# Editing a helical minibinder against a bacterial heme-binding protein

Target, a bacterial heme-binding protein: MEISLQVAQDLVSKAIEKATIEFNAPICVAVCDKYGFLIAFGRMDGAPVRSIELSQGKAYTAARMGVDTDAFLERLHRENVPASYFCDQRLTGLPGGTVLKDAAGNMVGGAGISGLKPQEDLAIANMMAKRIKDI

Starting binder, 91 residues: SAARLYRLRRLRQLVQMIRRAMERGEASGSDSFEANATEEERREFEAFLEEAKRDPALAEGAIDLVRDLIDEGKGPGIKKSALARIEKAAQ

Predicted structure:
């Protein structure tokens, strides 16, 4: 099953709402398909410019590696291998990217959040991962 | 839209009220939202409930918000106390 544009746009909208309501700070948020190609993106007014690429890279990494980006970071540390060794400049180990799975547990894409503290980016990403199972 | 922005502002205020009550609840040991709110905060919460009675979109947003906060962990009792009041107002 693939993520539709409508579902991806809903996830982006809900991520922006959570950032506004709970953290009162701007983010960039990205949703990509299971291959890592961007479906939907949101840039809040005032979000850090670096968050534009970081949010997309986090979504991409989660989809391409099949793991949340904090788990990917742990792997890089455990194996003492930098992300550059994977020969893909779009990979990032920064927390805030999550694998999106349908209700059956099949990976359908990735989501990435950037602009807040790592724990806050993760809270939004986790909400998106939970929400997609109910759509 | 002005209505959507207003609802987001009110929801943020609700989060702030709940978070302050949770901080006091750690000291008090009470799971009651009202017992851990100041008199002013209780008045603001009642005003929020009255708005939620008149605005189903606000009520729905508040319910979703507090359920999400409960799922995030710590202090579920105070959050559940507030949720019960919001759900009653939404009926």
């Amino acid at each position: 099953m693939e993520i539709s544009l409508q579902v991806a746009q809903d996830l982006v909208s809900k991520a922006i709402e959570k950032a506004t309501i709970e953290f009162n700070a701007p983010i960039c948020v990205a949703v990509c398909d299971k291959y890592g190609f961007l479906i939907a993106f949101g840039r809040m007014d005032g979000a850090p410019v670096r968050s534009i690429e970081l949010s997309q890279g986090k979504a991409y990494t989660a989809a391409r590696m099949g793991v949340d980006t904090d788990a990917f970071l742990e792997r890089l540390h455990r194996e003492n291998v930098p992300a550059s060794y994977f020969c893909d400049q779009r990979l990032t180990g920064l927390p805030g990217g999550t694998v999106l799975k349908d209700a059956a547990g099949n990976m359908v894409g990735g989501a990435g959040i950037s602009g807040l503290k790592p724990q806050e980016d993760l809270a939004i990403a986790n909400m998106m991962a939970k929400r997609i199972k109910d759509i | 839209s002005a209505a959507r922005l207003y609802r987001l502002r009110r929801l943020r205020q609700l989060v702030q009220m709940i978070r302050r009550a949770m901080e006091r609840g750690e000291a008090s040991g009470s799971d009651s939202f009202e017992a851990n709110a100041t008199e002013e905060e209780r008045r603001e919460f009642e005003a929020f409930l009255e708005e939620a009675k008149r605005d189903p979109a606000l009520a729905e947003g508040a319910i979703d918000l507090v359920r999400d906060l409960i799922d995030e962990g710590k202090g579920p009792g105070i959050k559940k106390s507030a949720l019960a009041r919001i759900e009653k107002a939404a009926q």

The site on the target comprised a helical stretch bearing S13, K14, E17, K18, T20, I21, E22 and F23, the loop residue N24, and a second helical stretch bearing A123, M127, K130 and R131. All structures and outcomes described here were computed, and no affinity was measured.

Each mutant was compared with the baseline, the best design up to that point. The first baseline was the starting binder, which could not be placed reliably on the target.

## R12V

R12V, in the binder's first helix, lowered predicted affinity. A long, positive side chain gave way to a short, branched hydrocarbon, but neither design had a trustworthy binding mode, so contacts could not explain the loss.

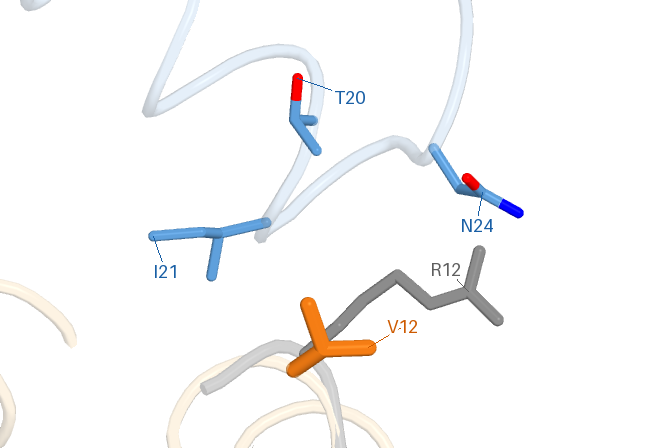
R12V is shown with target T20, I21 and N24, with the old side chain in gray, the new one in orange and target residues in blue. Throughout, dashed lines are the polar contacts of just the one model drawn; the description keeps to bonds found in a majority of the models.

## L11P/R19K/L69N

Predicted affinity fell with L11P/R19K/L69N, which altered binder helices 1 and 3. The binding mode remained uncertain. Proline lacks the backbone NH needed for helical hydrogen bonding and may have disturbed helix 1, although its effect could not be separated from the other two edits.

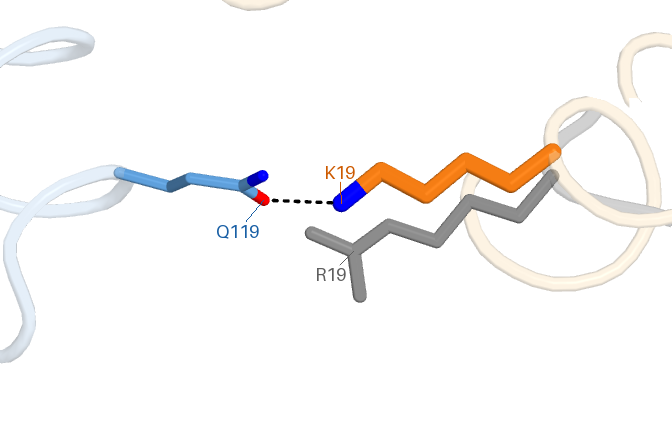
R19K is shown with target Q119, with the old binder laid onto the new pose.

## L8I/R12M/L69H

The L8I/R12M/L69H mutant also had lower predicted affinity than the baseline. It introduced β-branching and removed a charge in helix 1, and put a polar ring in helix 3. There were no dependable contacts from which to assign a cause.

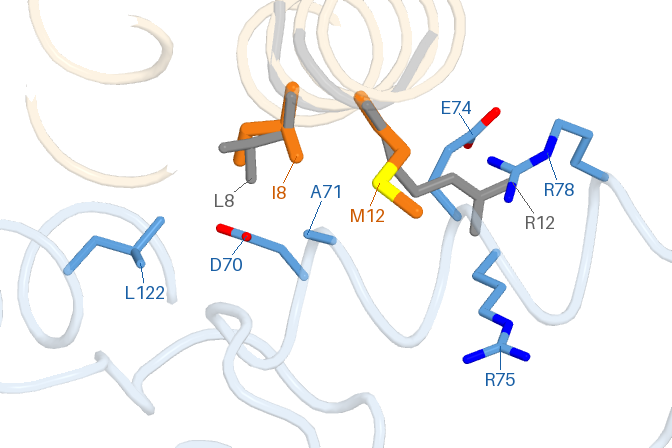
R12M and L8I are shown with target D70, A71, E74, R75, R78 and L122, with the old binder laid onto the new pose.

## L8I/L11E/L65E

With L8I/L11E/L65E, predicted affinity dropped. Two binder leucines, in helices 1 and 3, became glutamates. Trading hydrophobic surface for charge may have been costly, but the placement was too uncertain to confirm that.

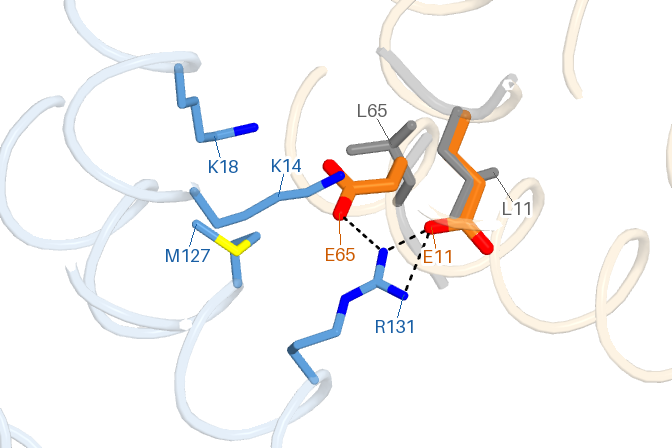
L65E and L11E are shown with target K14, K18, M127 and R131.

## R4Q

R4Q left predicted affinity essentially unchanged. Glutamine kept a polar side chain near the start of helix 1 while removing the charge, which apparently mattered little in a binder with no settled orientation. The edit was not kept.

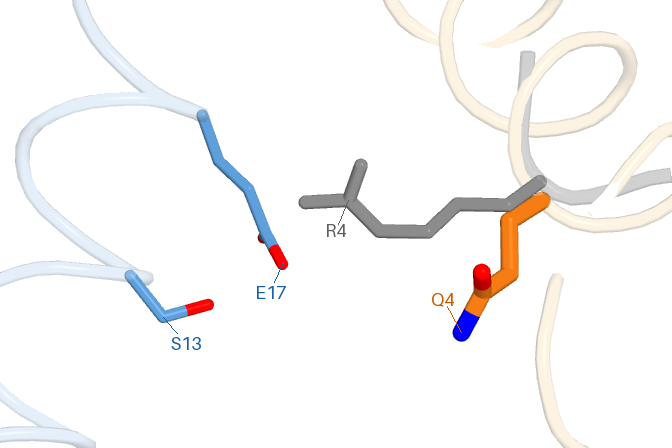
R4Q is shown with target S13 and E17.

## D71W

D71W, in helix 3, reduced predicted affinity. A bulky indole replaced a small carboxylate without producing a well-defined complex, leaving the structural reason open.

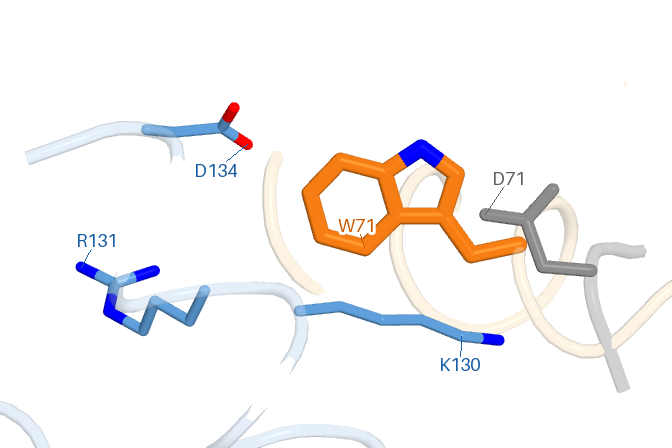
D71W is shown with target K130, R131 and D134.

## E72R

The charge reversal E72R, also in helix 3, brought predicted affinity down. A positive side chain may have been poorly suited to the site's lysines, though no reliable contacts backed that inference. The starting binder remained the baseline.

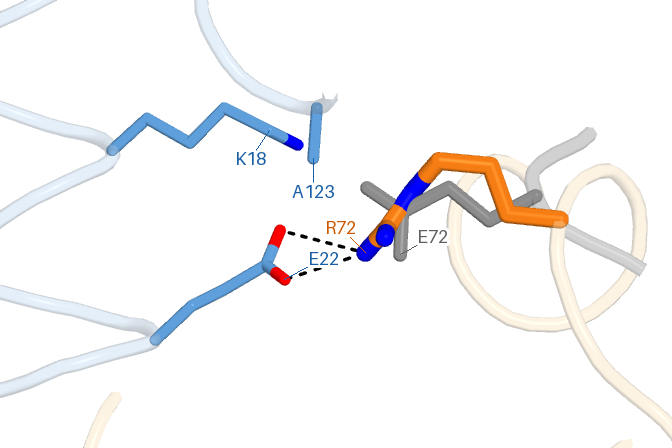
E72R is shown with target K18, E22 and A123.

## V15Y

Predicted affinity rose sharply with V15Y, in helix 1. The binder now adopted a well-defined pose, with Y15 lying against target I21 and E22. Tyrosine reaches much farther than valine, and its ring plausibly covered the isoleucine and the aliphatic stem of the glutamate, while its hydroxyl suited the polar surroundings.

In this pose, binder L8, L11, R12 and L65 also gathered around target I21, and binder D68 formed a salt bridge with target K18. The mutant became the baseline.

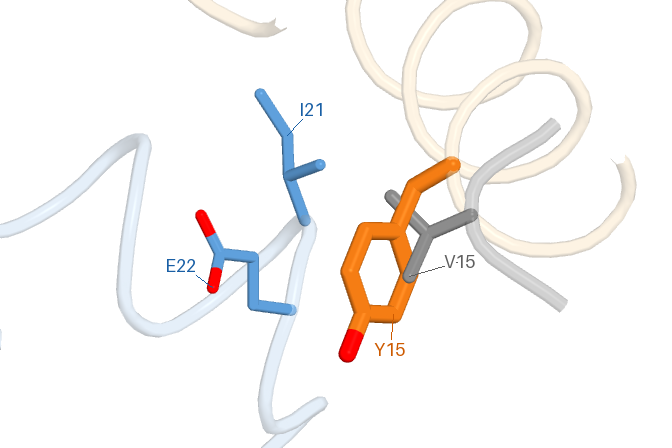
V15Y is shown with target I21 and E22.

## R12L

R12L caused a large fall in predicted affinity. Binder R12 had hydrogen-bonded to the backbone of target I21 and rested against I21 and N24; with leucine, the pose was no longer reliable. Leucine offers hydrocarbon but has neither arginine's reach nor its hydrogen-bond donors, suggesting that hydrophobic contact alone was insufficient here. The earlier loss with valine pointed the same way.

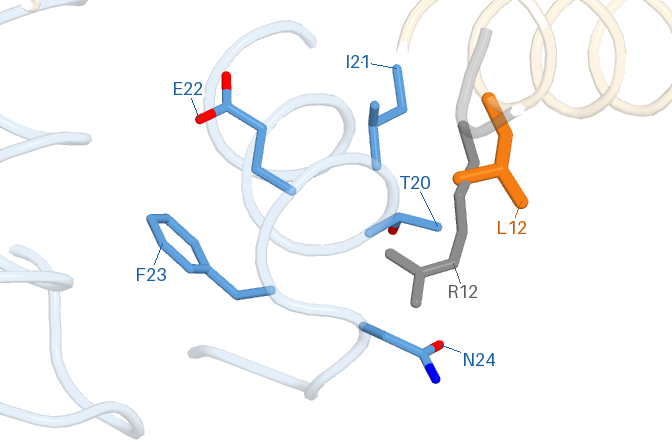
R12L is shown with target T20, I21, E22, F23 and N24.

## Y15E/L65Q/L69Y

For Y15E/L65Q/L69Y, predicted affinity fell steeply. In the baseline, binder Y15 and L65 both met target I21, while binder L69 only grazed target E22. The mutant had no dependable placement. Putting polar groups around the target's isoleucine was a plausible cause, especially given the effect of V15Y, but the larger ring at position 69 could also have contributed.

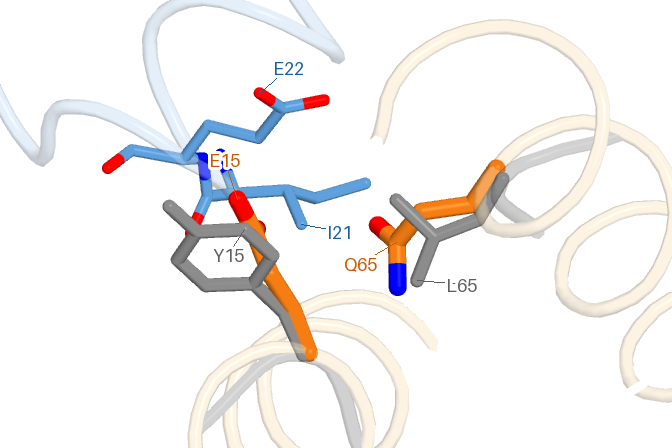
Y15E and L65Q are shown with target I21 and E22, with the mutant laid onto the earlier design's pose.

## L8S

L8S, in helix 1, lowered predicted affinity greatly. Binder L8 had lain across target E17 and I21, and with serine the binding mode became uncertain. Serine was probably too short and polar to cover that surface, and it is also a poorer helix former than leucine.

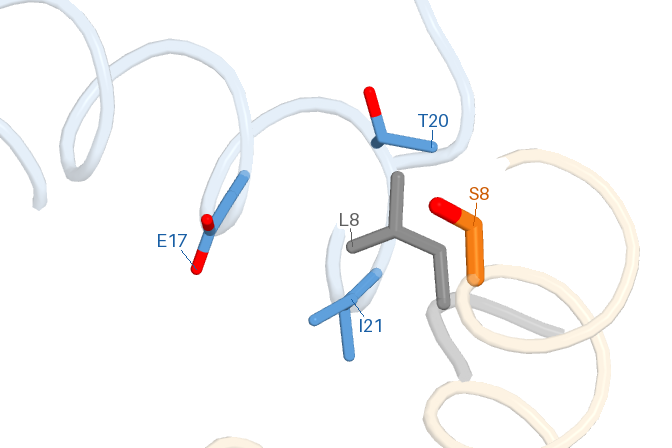
L8S is shown with target E17, T20 and I21.

## L69H

On its own, L69H sent predicted affinity far below the baseline. Locally the histidine looked attractive: where leucine had only brushed target E22, H69 sat against it and hydrogen-bonded to both K18 and E22 of the target.

Its binder neighbor D68, however, lost its salt bridge to target K18 and its contact with target M127, as well as a presumably unfavorable approach to target E22. Histidine may have competed for the lysine or shifted helix 3, so that the new hydrogen bonds cost more than they returned. The V15Y mutant remained the baseline.

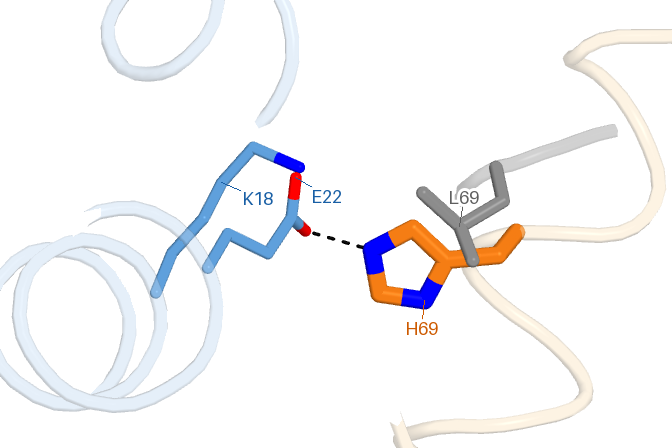
L69H is shown with target K18 and E22.

## R4Y

R4Y raised predicted affinity. Binder R4 had formed a salt bridge with target E17, whereas Y4 hydrogen-bonded to that glutamate and also lay against it. An exposed ion pair often yields little because both partners are well hydrated apart, so a ring supplying both surface contact and a hydrogen bond may have been worth more. The neutral R4Q result was consistent with the charge being dispensable. R4Y joined V15Y in the baseline.

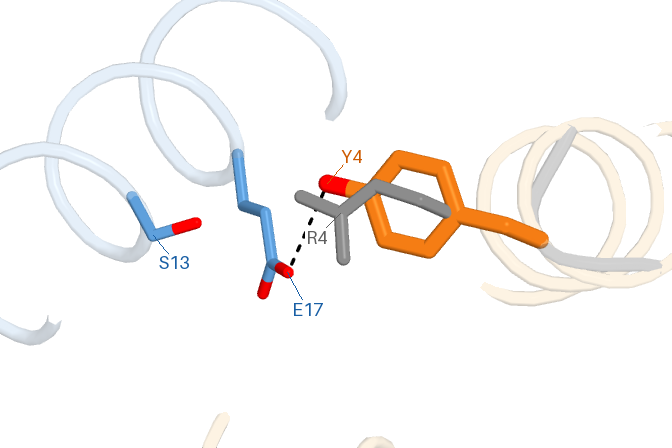
R4Y is shown with target S13 and E17.

## A21V/E41D/D64E

Predicted affinity rose with A21V/E41D/D64E. Binder positions 21, in helix 1, and 41, in helix 2, had no persistent contact with the target before or after. In helix 3, E64 retained the salt bridge that D64 had made with target K14.

Glutamate's extra methylene may have eased that pairing, and glutamate favors helices more than aspartate does. The other edits could have acted through the binder's fold, however, and the contacts did not settle the matter. All three were carried forward.

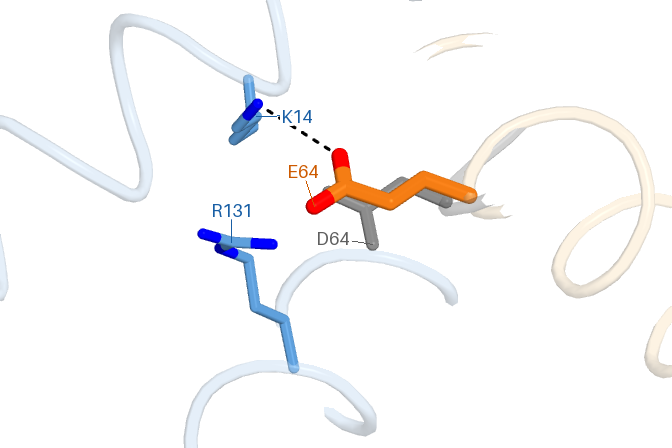
D64E is shown with target K14 and R131.

## L11M/Y15M/E72Q

L11M/Y15M/E72Q produced a steep drop in predicted affinity. In the baseline, binder L11 touched target I21, binder Y15 covered target I21 and E22, and binder E72 formed a salt bridge with target K18 while sitting near the like-charged E22.

The mutant could not be placed reliably. Flexible methionines may have fitted the isoleucine less well, and glutamine would have given up the salt bridge along with any repulsion. No single edit could be blamed, and none was kept.

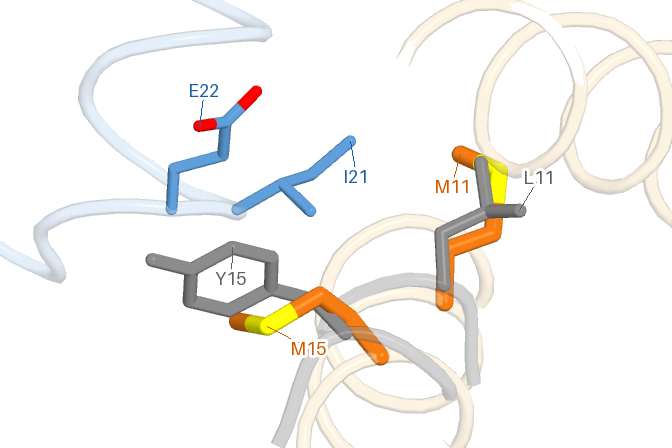
Y15M and L11M are shown with target I21 and E22.

## L8M/L11I/R12I

With L8M/L11I/R12I, predicted affinity fell sharply. All three helix 1 residues had contacted target I21, and the defined pose disappeared even though every replacement was hydrophobic. Isoleucine could not donate binder R12's side-chain hydrogen bond to the target backbone, echoing R12L, although the altered shapes at positions 8 and 11 may have mattered too. The baseline stood.

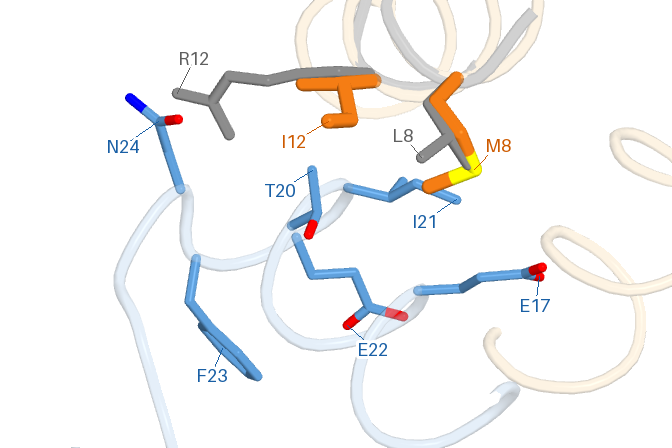
R12I and L8M are shown with target E17, T20, I21, E22, F23 and N24, with the mutant laid onto the earlier design's pose.

## R4Y/V15Y/A21V/E41D/D64E and what the target wanted

The best design overall carried R4Y/V15Y/A21V/E41D/D64E. Its predicted affinity was far above that of the starting binder, and its interface was modelled with confidence.

Final binder: SAAYLYRLRRLRQLYQMIRRVMERGEASGSDSFEANATEEDRREFEAFLEEAKRDPALAEGAIELVRDLIDEGKGPGIKKSALARIEKAAQ

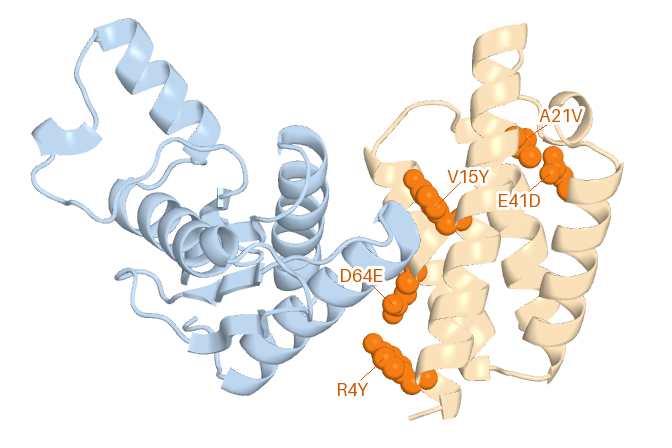
The final complex is shown with the target in pale blue, the binder in pale orange and the side chains that differ from the start as orange spheres.

The predictions favored a binder that enclosed target I21 with L8, L11, R12 and Y15 from helix 1 and L65 from helix 3. Single edits gave the clearest support for tyrosine at 15, a sizeable hydrophobic side chain at 8, and arginine at 12, where it could hydrogen-bond to the target backbone. Leucines 11 and 65 were changed only in combinations, so their exact requirements were less certain. At binder position 4, tyrosine was preferred to arginine against target E17.

Along helix 3, the favored design met the target's lysines with acids: binder E64 paired with target K14, binder D68 and E72 with target K18, and binder D71 with target K130. Binder D68 also rested against target M127, and the proximity of binder D68 and E72 to target E22 was tolerated.

The predictions argued against a small polar residue at binder position 8, an aliphatic one at 12 and histidine at 69, whose new hydrogen bonds came with the loss of a neighbor's contacts. On weaker evidence, from combined edits or uncertain poses, they also disfavored acidic or amide replacements around target I21, tryptophan at binder position 71 and a reversed charge at 72.